Q: The target is the putative catalytic core domain of a bacterial MazG NTP pyrophosphohydrolase: MTNTEELIAEGLTAFTLMAHNNSRAAGWYSDLETGEALDRNVPEMMALIHSEISEALEAFRKNLKDEKLPERDGVEVELADAMIRIADLAAYLRCDIGAAVIQKMRFNKTREDHKIQNRKQGGKKF

The starting nanobody, numbered sequentially along its chain, is: EVQLVESGGGVVQPGGSLRLSCAASGFIISKSIMYWYRQAAGIERELIASILGSRGRYYVDSVKGRFTISRDNSENTMYLQMNSLRAEDTGLYYCAADIQSPNGTRDIIYWGQGTLVTVSS

A: All structures and outcomes here are computed rather than measured, so real binding may differ.

Q: Do Tyr35→His and Gly56→Ser make the binder stick better to the target?

A: No, they are predicted to make binding worse. In CDR1, Tyr35 only grazes target His20, Asn21 and Arg24, while Gly56 in CDR2 brushes target Thr13 and Leu17. The altered binder cannot be placed reliably, so the contacts offer no explanation. The start remains the working design.

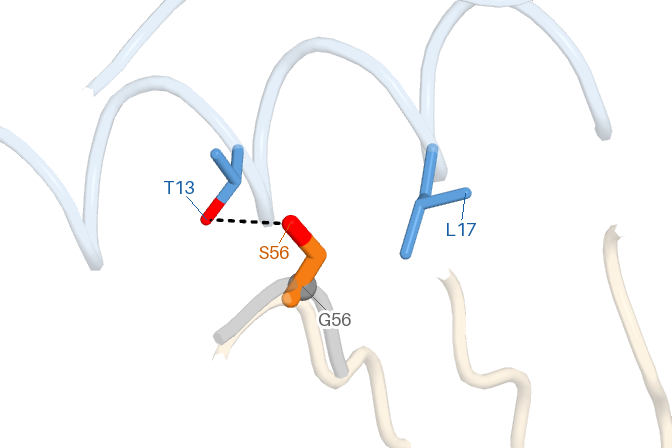
Gly56→Ser beside target Thr13 and Leu17, with the old residue gray, the new one orange and target residues blue. Only one of the repeated predictions is pictured each time, with dashes for its possible hydrogen bonds; only those that persist from model to model count as bonds in the text.

Q: Does binding get worse or better with Asp98→Glu?

A: Better, by the prediction. In CDR3, Asp98 forms a salt bridge with target Arg24 and a backbone hydrogen bond to target Arg94. Glutamate keeps both and also rests against target His20 and hydrogen-bonds to it, probably because one extra carbon carries the same charge farther. Elsewhere, the binder gains hydrogen bonds to target Arg24 and Tyr92 and loses one to Asp39. The swap enters the working design.

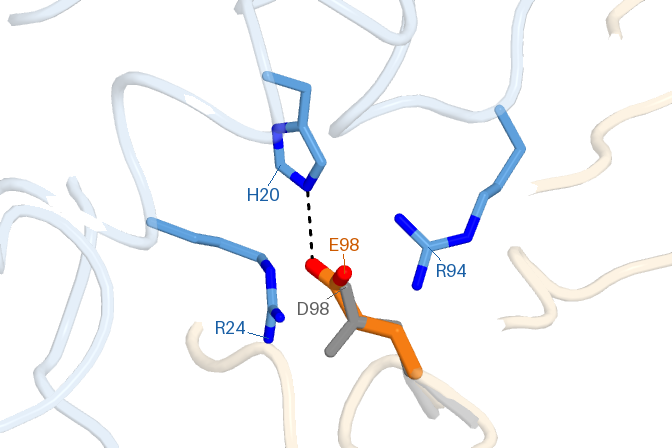
Asp98→Glu with target His20, Arg24 and Arg94.

Q: Weaker or stronger: the binder with Ser32→Glu and Ile109→Met?

A: Stronger, as modelled. Ser32 in CDR1 hardly reaches target Arg94, whereas glutamate forms a salt bridge with it. In CDR3, Met109 lies against target Arg24 as isoleucine did. The new charge pair may outweigh a few contacts lost elsewhere, but neither swap is tested alone. Both carry forward.

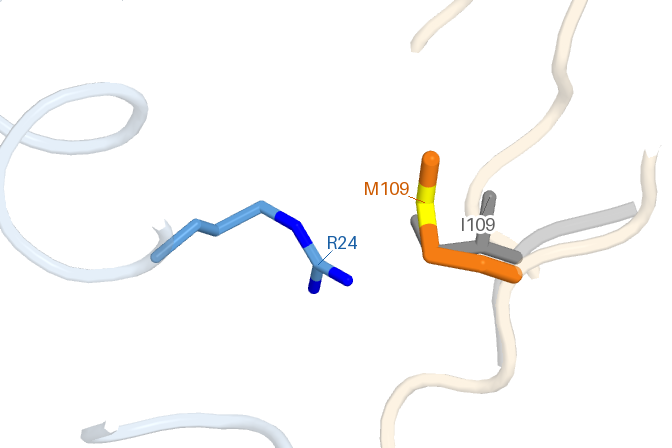
Ile109→Met with target Arg24.

Q: True or false: relative to the working design, Gln100→Leu and Asp107→Ala would favor binding.

A: True, according to the prediction. In CDR3, Gln100 hydrogen-bonds to the backbone of target Tyr92, while leucine packs against that tyrosine. Ala107 keeps aspartate's contact with the same tyrosine but loses its salt bridge to target Arg94, which binder Glu98 takes over. Nonpolar side chains plausibly suit this aromatic neighbor. Both swaps stay.

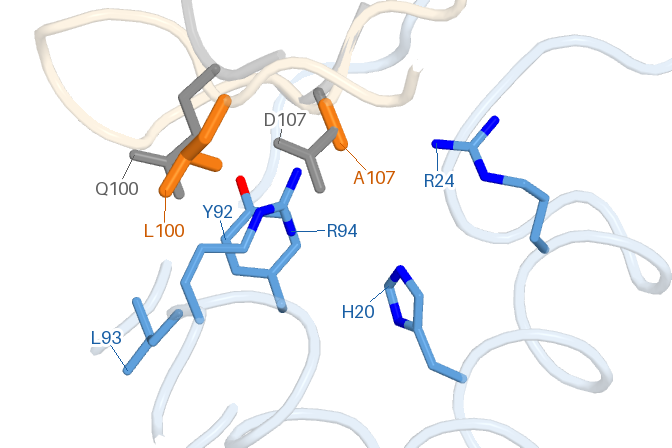
Gln100→Leu and Asp107→Ala with target His20, Arg24, Tyr92, Leu93 and Arg94.

Q: Does Glu98→Trp make the binder stick better?

A: No, predicted binding is far worse. Tryptophan still hydrogen-bonds to target His20 and lies against Arg24 and Tyr29, but the salt bridges to target Arg24 and Arg94 vanish. Binder Ala107 and Met109 also lose their packing. A bulky neutral ring seems a poor substitute for an acid between two arginines, and Glu98 stays.

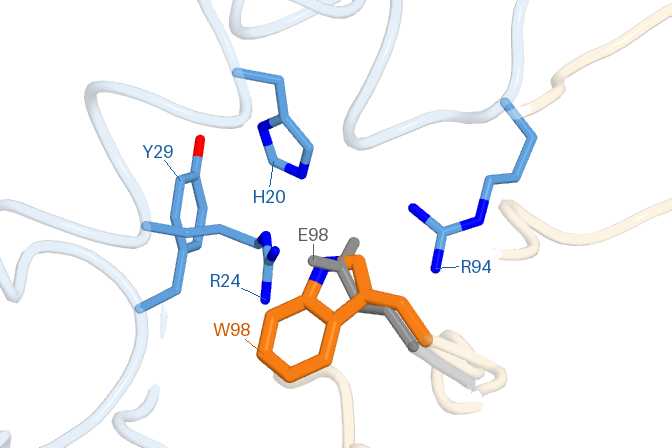
Glu98→Trp with target His20, Arg24, Tyr29 and Arg94.

Q: Is binding worse or better with Ile33→Asp and Ile51→Leu?

A: Much worse, the model suggests. Ile33 in CDR1 sits against target Ala91 and Arg94; aspartate gains a salt bridge to the arginine but leaves the alanine. In CDR2, Leu51 loses isoleucine's faint touch on target Leu17. Contacts with target Asn21 also go, and binder Arg55 approaches the like-charged target Arg94. The new bridge apparently cannot offset this, and neither swap is kept.

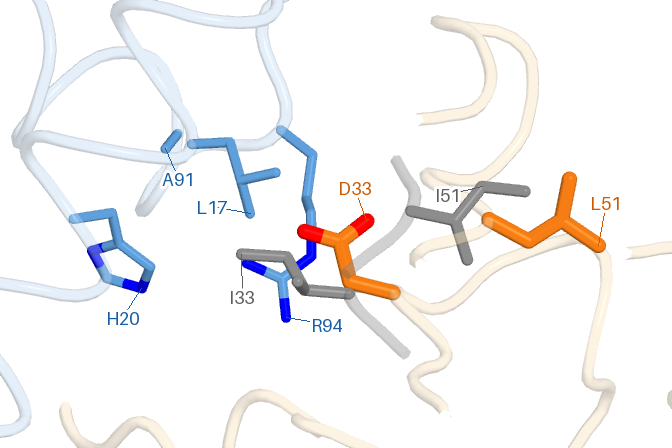
Ile33→Asp and Ile51→Leu with target Leu17, His20, Ala91 and Arg94.

Q: Weaker or stronger: the design with Arg55→Tyr and Gly104→Tyr?

A: Neither, as computed. In CDR2, Tyr55 trades arginine's salt bridges with target Glu6 and Asp96 for broader packing, and binder Ser54 gains hydrogen bonds to that aspartate, perhaps an even exchange. In CDR3, Tyr104 retains glycine's backbone hydrogen bond to target Tyr92. The working design stands.

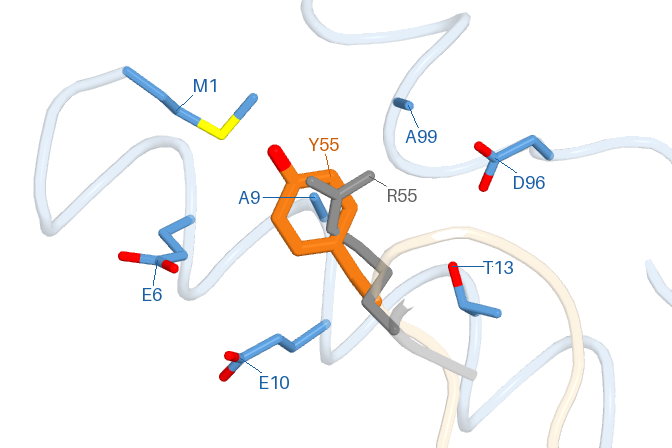
Arg55→Tyr with target Met1, Glu6, Ala9, Glu10, Thr13, Asp96 and Ala99.

Q: True or false: Arg106→Lys would favor binding over the working design.

A: False; predicted binding is about the same. This CDR3 residue keeps its packing against target Ala37 and Asp39 and its backbone hydrogen bond to target Tyr92. It loses the salt bridge to that aspartate, which therefore seems to contribute little. Arg106 stays.

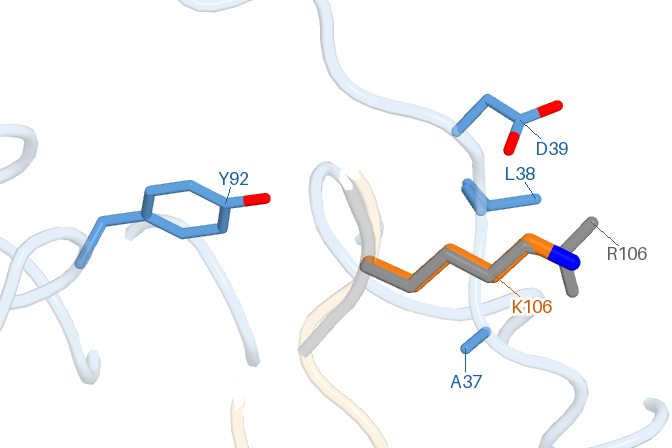
Arg106→Lys with target Ala37, Leu38, Asp39 and Tyr92.

Q: Do Glu98→Asp and Leu100→Trp help the binder stick?

A: No, they are expected to worsen binding. The shorter acid keeps both salt bridges but no longer reaches target His20. Tryptophan spreads beyond leucine's contact with target Tyr92 to Leu93 and Arg94, yet binder Gly104, Arg106 and Ala107 lose their hold on the tyrosine. Either swap could be responsible, and both are dropped.

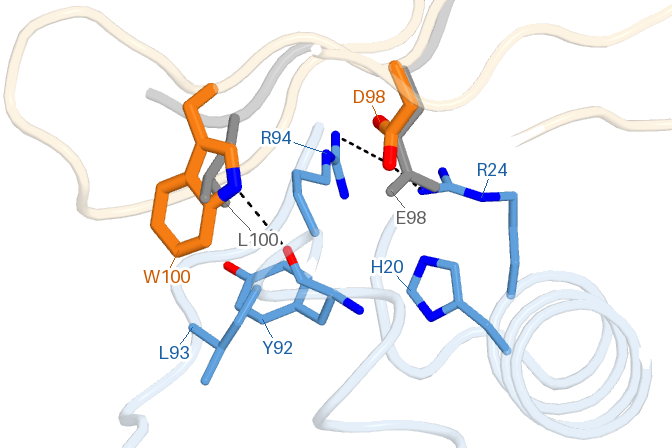
Glu98→Asp and Leu100→Trp with target His20, Arg24, Tyr92, Leu93 and Arg94.

Q: Does binding get worse or better with Ile33→Thr and Arg55→Ile?

A: Far worse, in the prediction. Threonine only skims target Ala91 and Arg94, where isoleucine packed. Ile55 loses both of arginine's salt bridges and holds only target Ala9. Since the Tyr55 design tolerates losing those bridges, the smaller, more polar residue at 33 is the likelier cause, though it is not isolated. Neither swap stays.

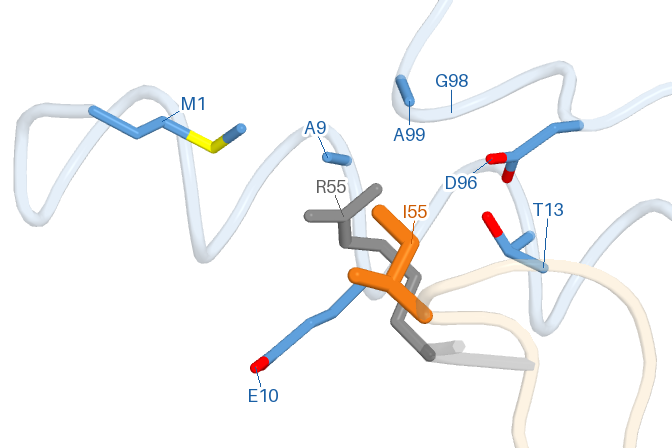
Arg55→Ile with target Met1, Ala9, Glu10, Thr13, Asp96, Gly98 and Ala99.

Q: Weaker or stronger: the binder with Arg55→Gly and Thr105→Ser?

A: Neither, by the model. Glycine makes no lasting target contact, suggesting again that Arg55's salt bridges are dispensable. In CDR3, serine keeps threonine's hydrogen bond with target Arg40, which runs between backbones and needs no particular side chain. The working design is unchanged.

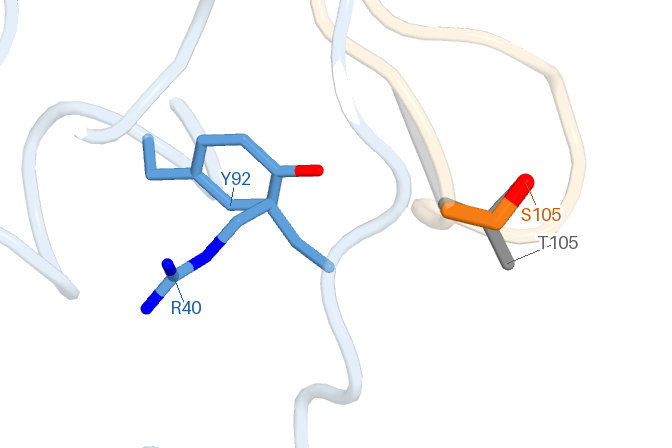
Thr105→Ser with target Arg40 and Tyr92.

Q: True or false: Gly56→Leu with Leu100→Met would favor binding.

A: False; the pair is predicted to disfavor it heavily. Where glycine made only glancing contact, Leu56 presses against target Thr13, Thr16, Leu17 and Asp96. Met100 meets target Tyr92 as leucine did, although binder Arg106 loses its backbone hydrogen bond there. Both swaps are set aside.

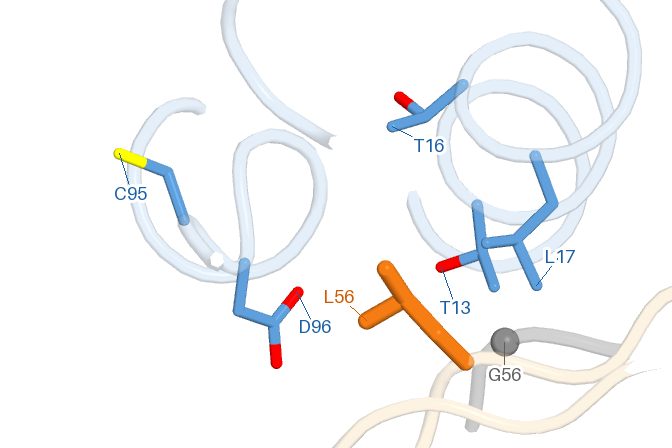
Gly56→Leu with target Thr13, Thr16, Leu17, Cys95 and Asp96.

Q: Does Gly56→Leu alone make the binder stick better?

A: No, computed binding is again far worse, so this swap is enough for a large loss. Leucine makes the same new contacts, and binder Arg55 loses its salt bridge to target Glu6. That bridge seems dispensable in other designs, so the contacts do not explain the drop. Gly56 stays.

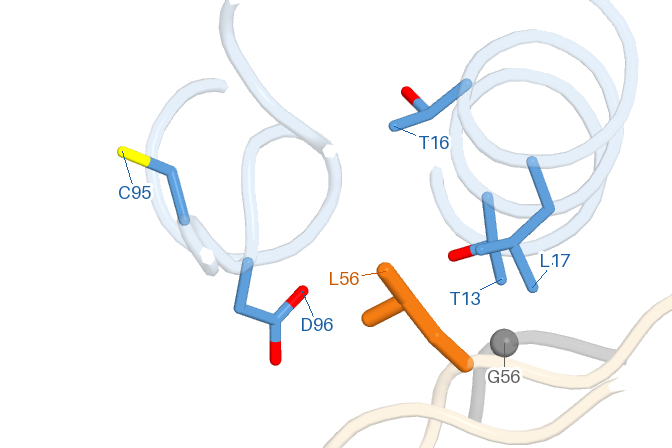
Gly56→Leu beside target Thr13, Thr16, Leu17, Cys95 and Asp96.

Q: Is binding worse or better with Leu52→Glu and Ile99→Trp?

A: Worse, as predicted by the model. Leu52 in CDR2 nestles against target Leu17, Ala91 and Arg94, while glutamate retains only the first. In CDR3, residue 99 scarcely meets target Arg94 either way. A charge probably suits this largely nonpolar patch poorly, though the swaps are not separated. Neither is kept.

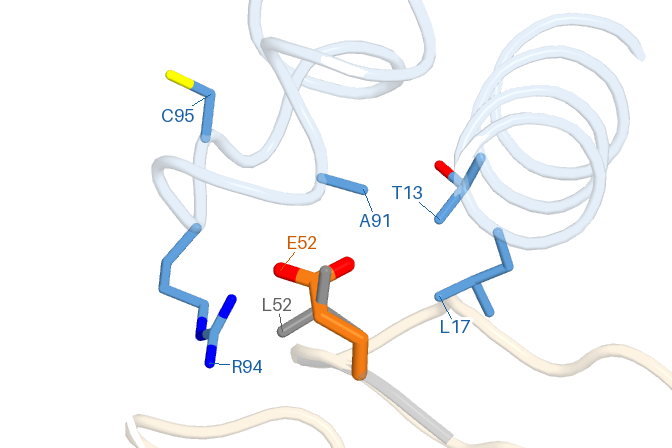
Leu52→Glu with target Thr13, Leu17, Ala91, Arg94 and Cys95.

Q: Weaker or stronger: the design with Glu32→Tyr and Glu98→Gln?

A: Much weaker, in the prediction. No trustworthy bound arrangement emerges, so the new contacts are unknown. Both glutamates pair with target Arg94, and Glu98 also with target Arg24, making the lost charge a plausible cause. The working design keeps both acids.

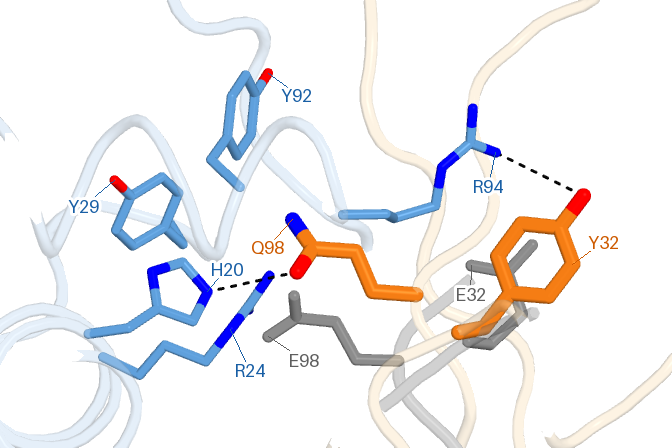
Glu32→Tyr and Glu98→Gln with target His20, Arg24, Tyr29, Tyr92 and Arg94.

Q: True or false: Gly56→Met and Met109→Asp would favor binding.

A: False; binding is expected to stay roughly level. Met56 adds contacts with the same target residues as Leu56, and Asp109 replaces packing against target Arg24 with a salt bridge. Flexible methionine may fit where branched leucine does not, or the bridge may mask a cost. Neither swap carries forward.

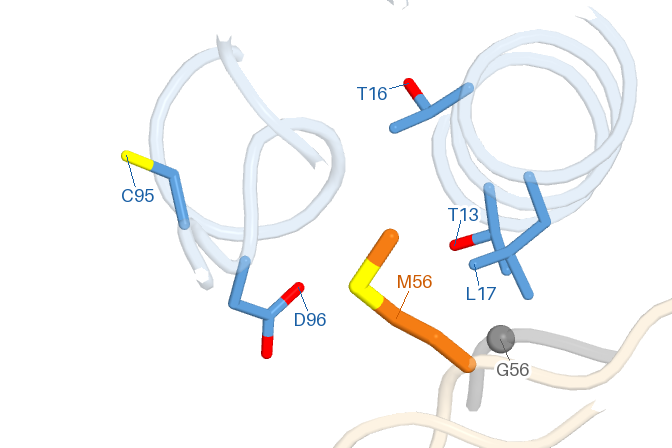
Gly56→Met with target Thr13, Thr16, Leu17, Cys95 and Asp96.

Q: Do Leu52→Trp and Leu100→Phe make the binder stick better?

A: No, they worsen modelled binding. Trp52 retains target Leu17 and Arg94 but loses Ala91. Phe100 still lies against target Tyr92, while binder Gly104 and Arg106 lose their backbone hydrogen bonds to it. The larger rings may disturb the fit, and both leucines stay.

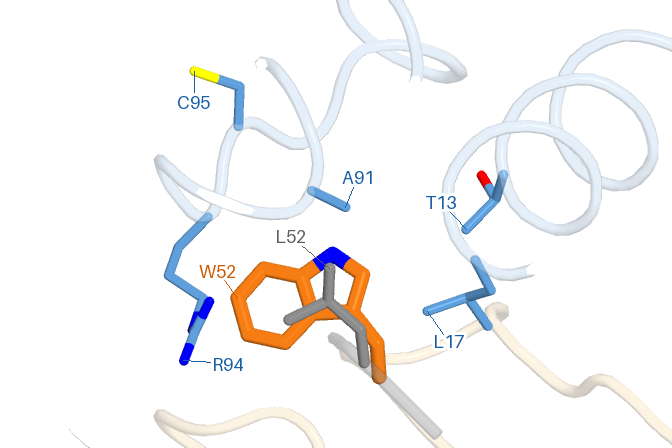
Leu52→Trp with target Thr13, Leu17, Ala91, Arg94 and Cys95.

Q: Which design is best overall?

A: The working design, carrying Ser32→Glu, Asp98→Glu, Gln100→Leu, Asp107→Ala and Ile109→Met. It is predicted to bind far better than the start, with a confidently modelled interface.

Its sequence is: EVQLVESGGGVVQPGGSLRLSCAASGFIISKEIMYWYRQAAGIERELIASILGSRGRYYVDSVKGRFTISRDNSENTMYLQMNSLRAEDTGLYYCAAEILSPNGTRAIMYWGQGTLVTVSS

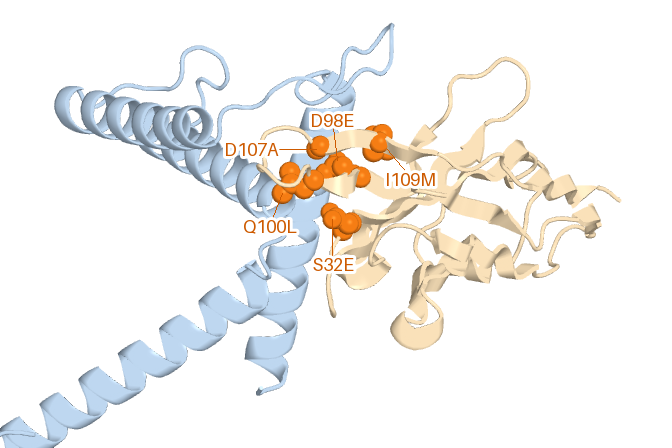
The final complex, with the target pale blue, the binder pale orange and side chains that differ from the start as orange spheres.

Q: What does this target want from a binder?

A: The predictions favor acids facing target Arg24 and Arg94. The clearest case is binder Glu98, long enough to reach target His20 too, with Glu32 a likely helper. They also favor medium-sized nonpolar side chains at binder positions 33 and 52, over the patch formed by target Leu17, Ala91 and Arg94. Around target Tyr92, they favor binder Leu100 and Ala107, with backbone hydrogen bonds from binder residues 104 and 106.

Binder positions 55, 104, 105 and 106 appear to tolerate some variation. Avoid tryptophan at 98 and leucine at 56, where glycine is the safer choice. Paired swaps also argue against polar residues at 33, an acid at 52 and large rings at 52 or 100. Added contacts alone do not ensure better predicted binding.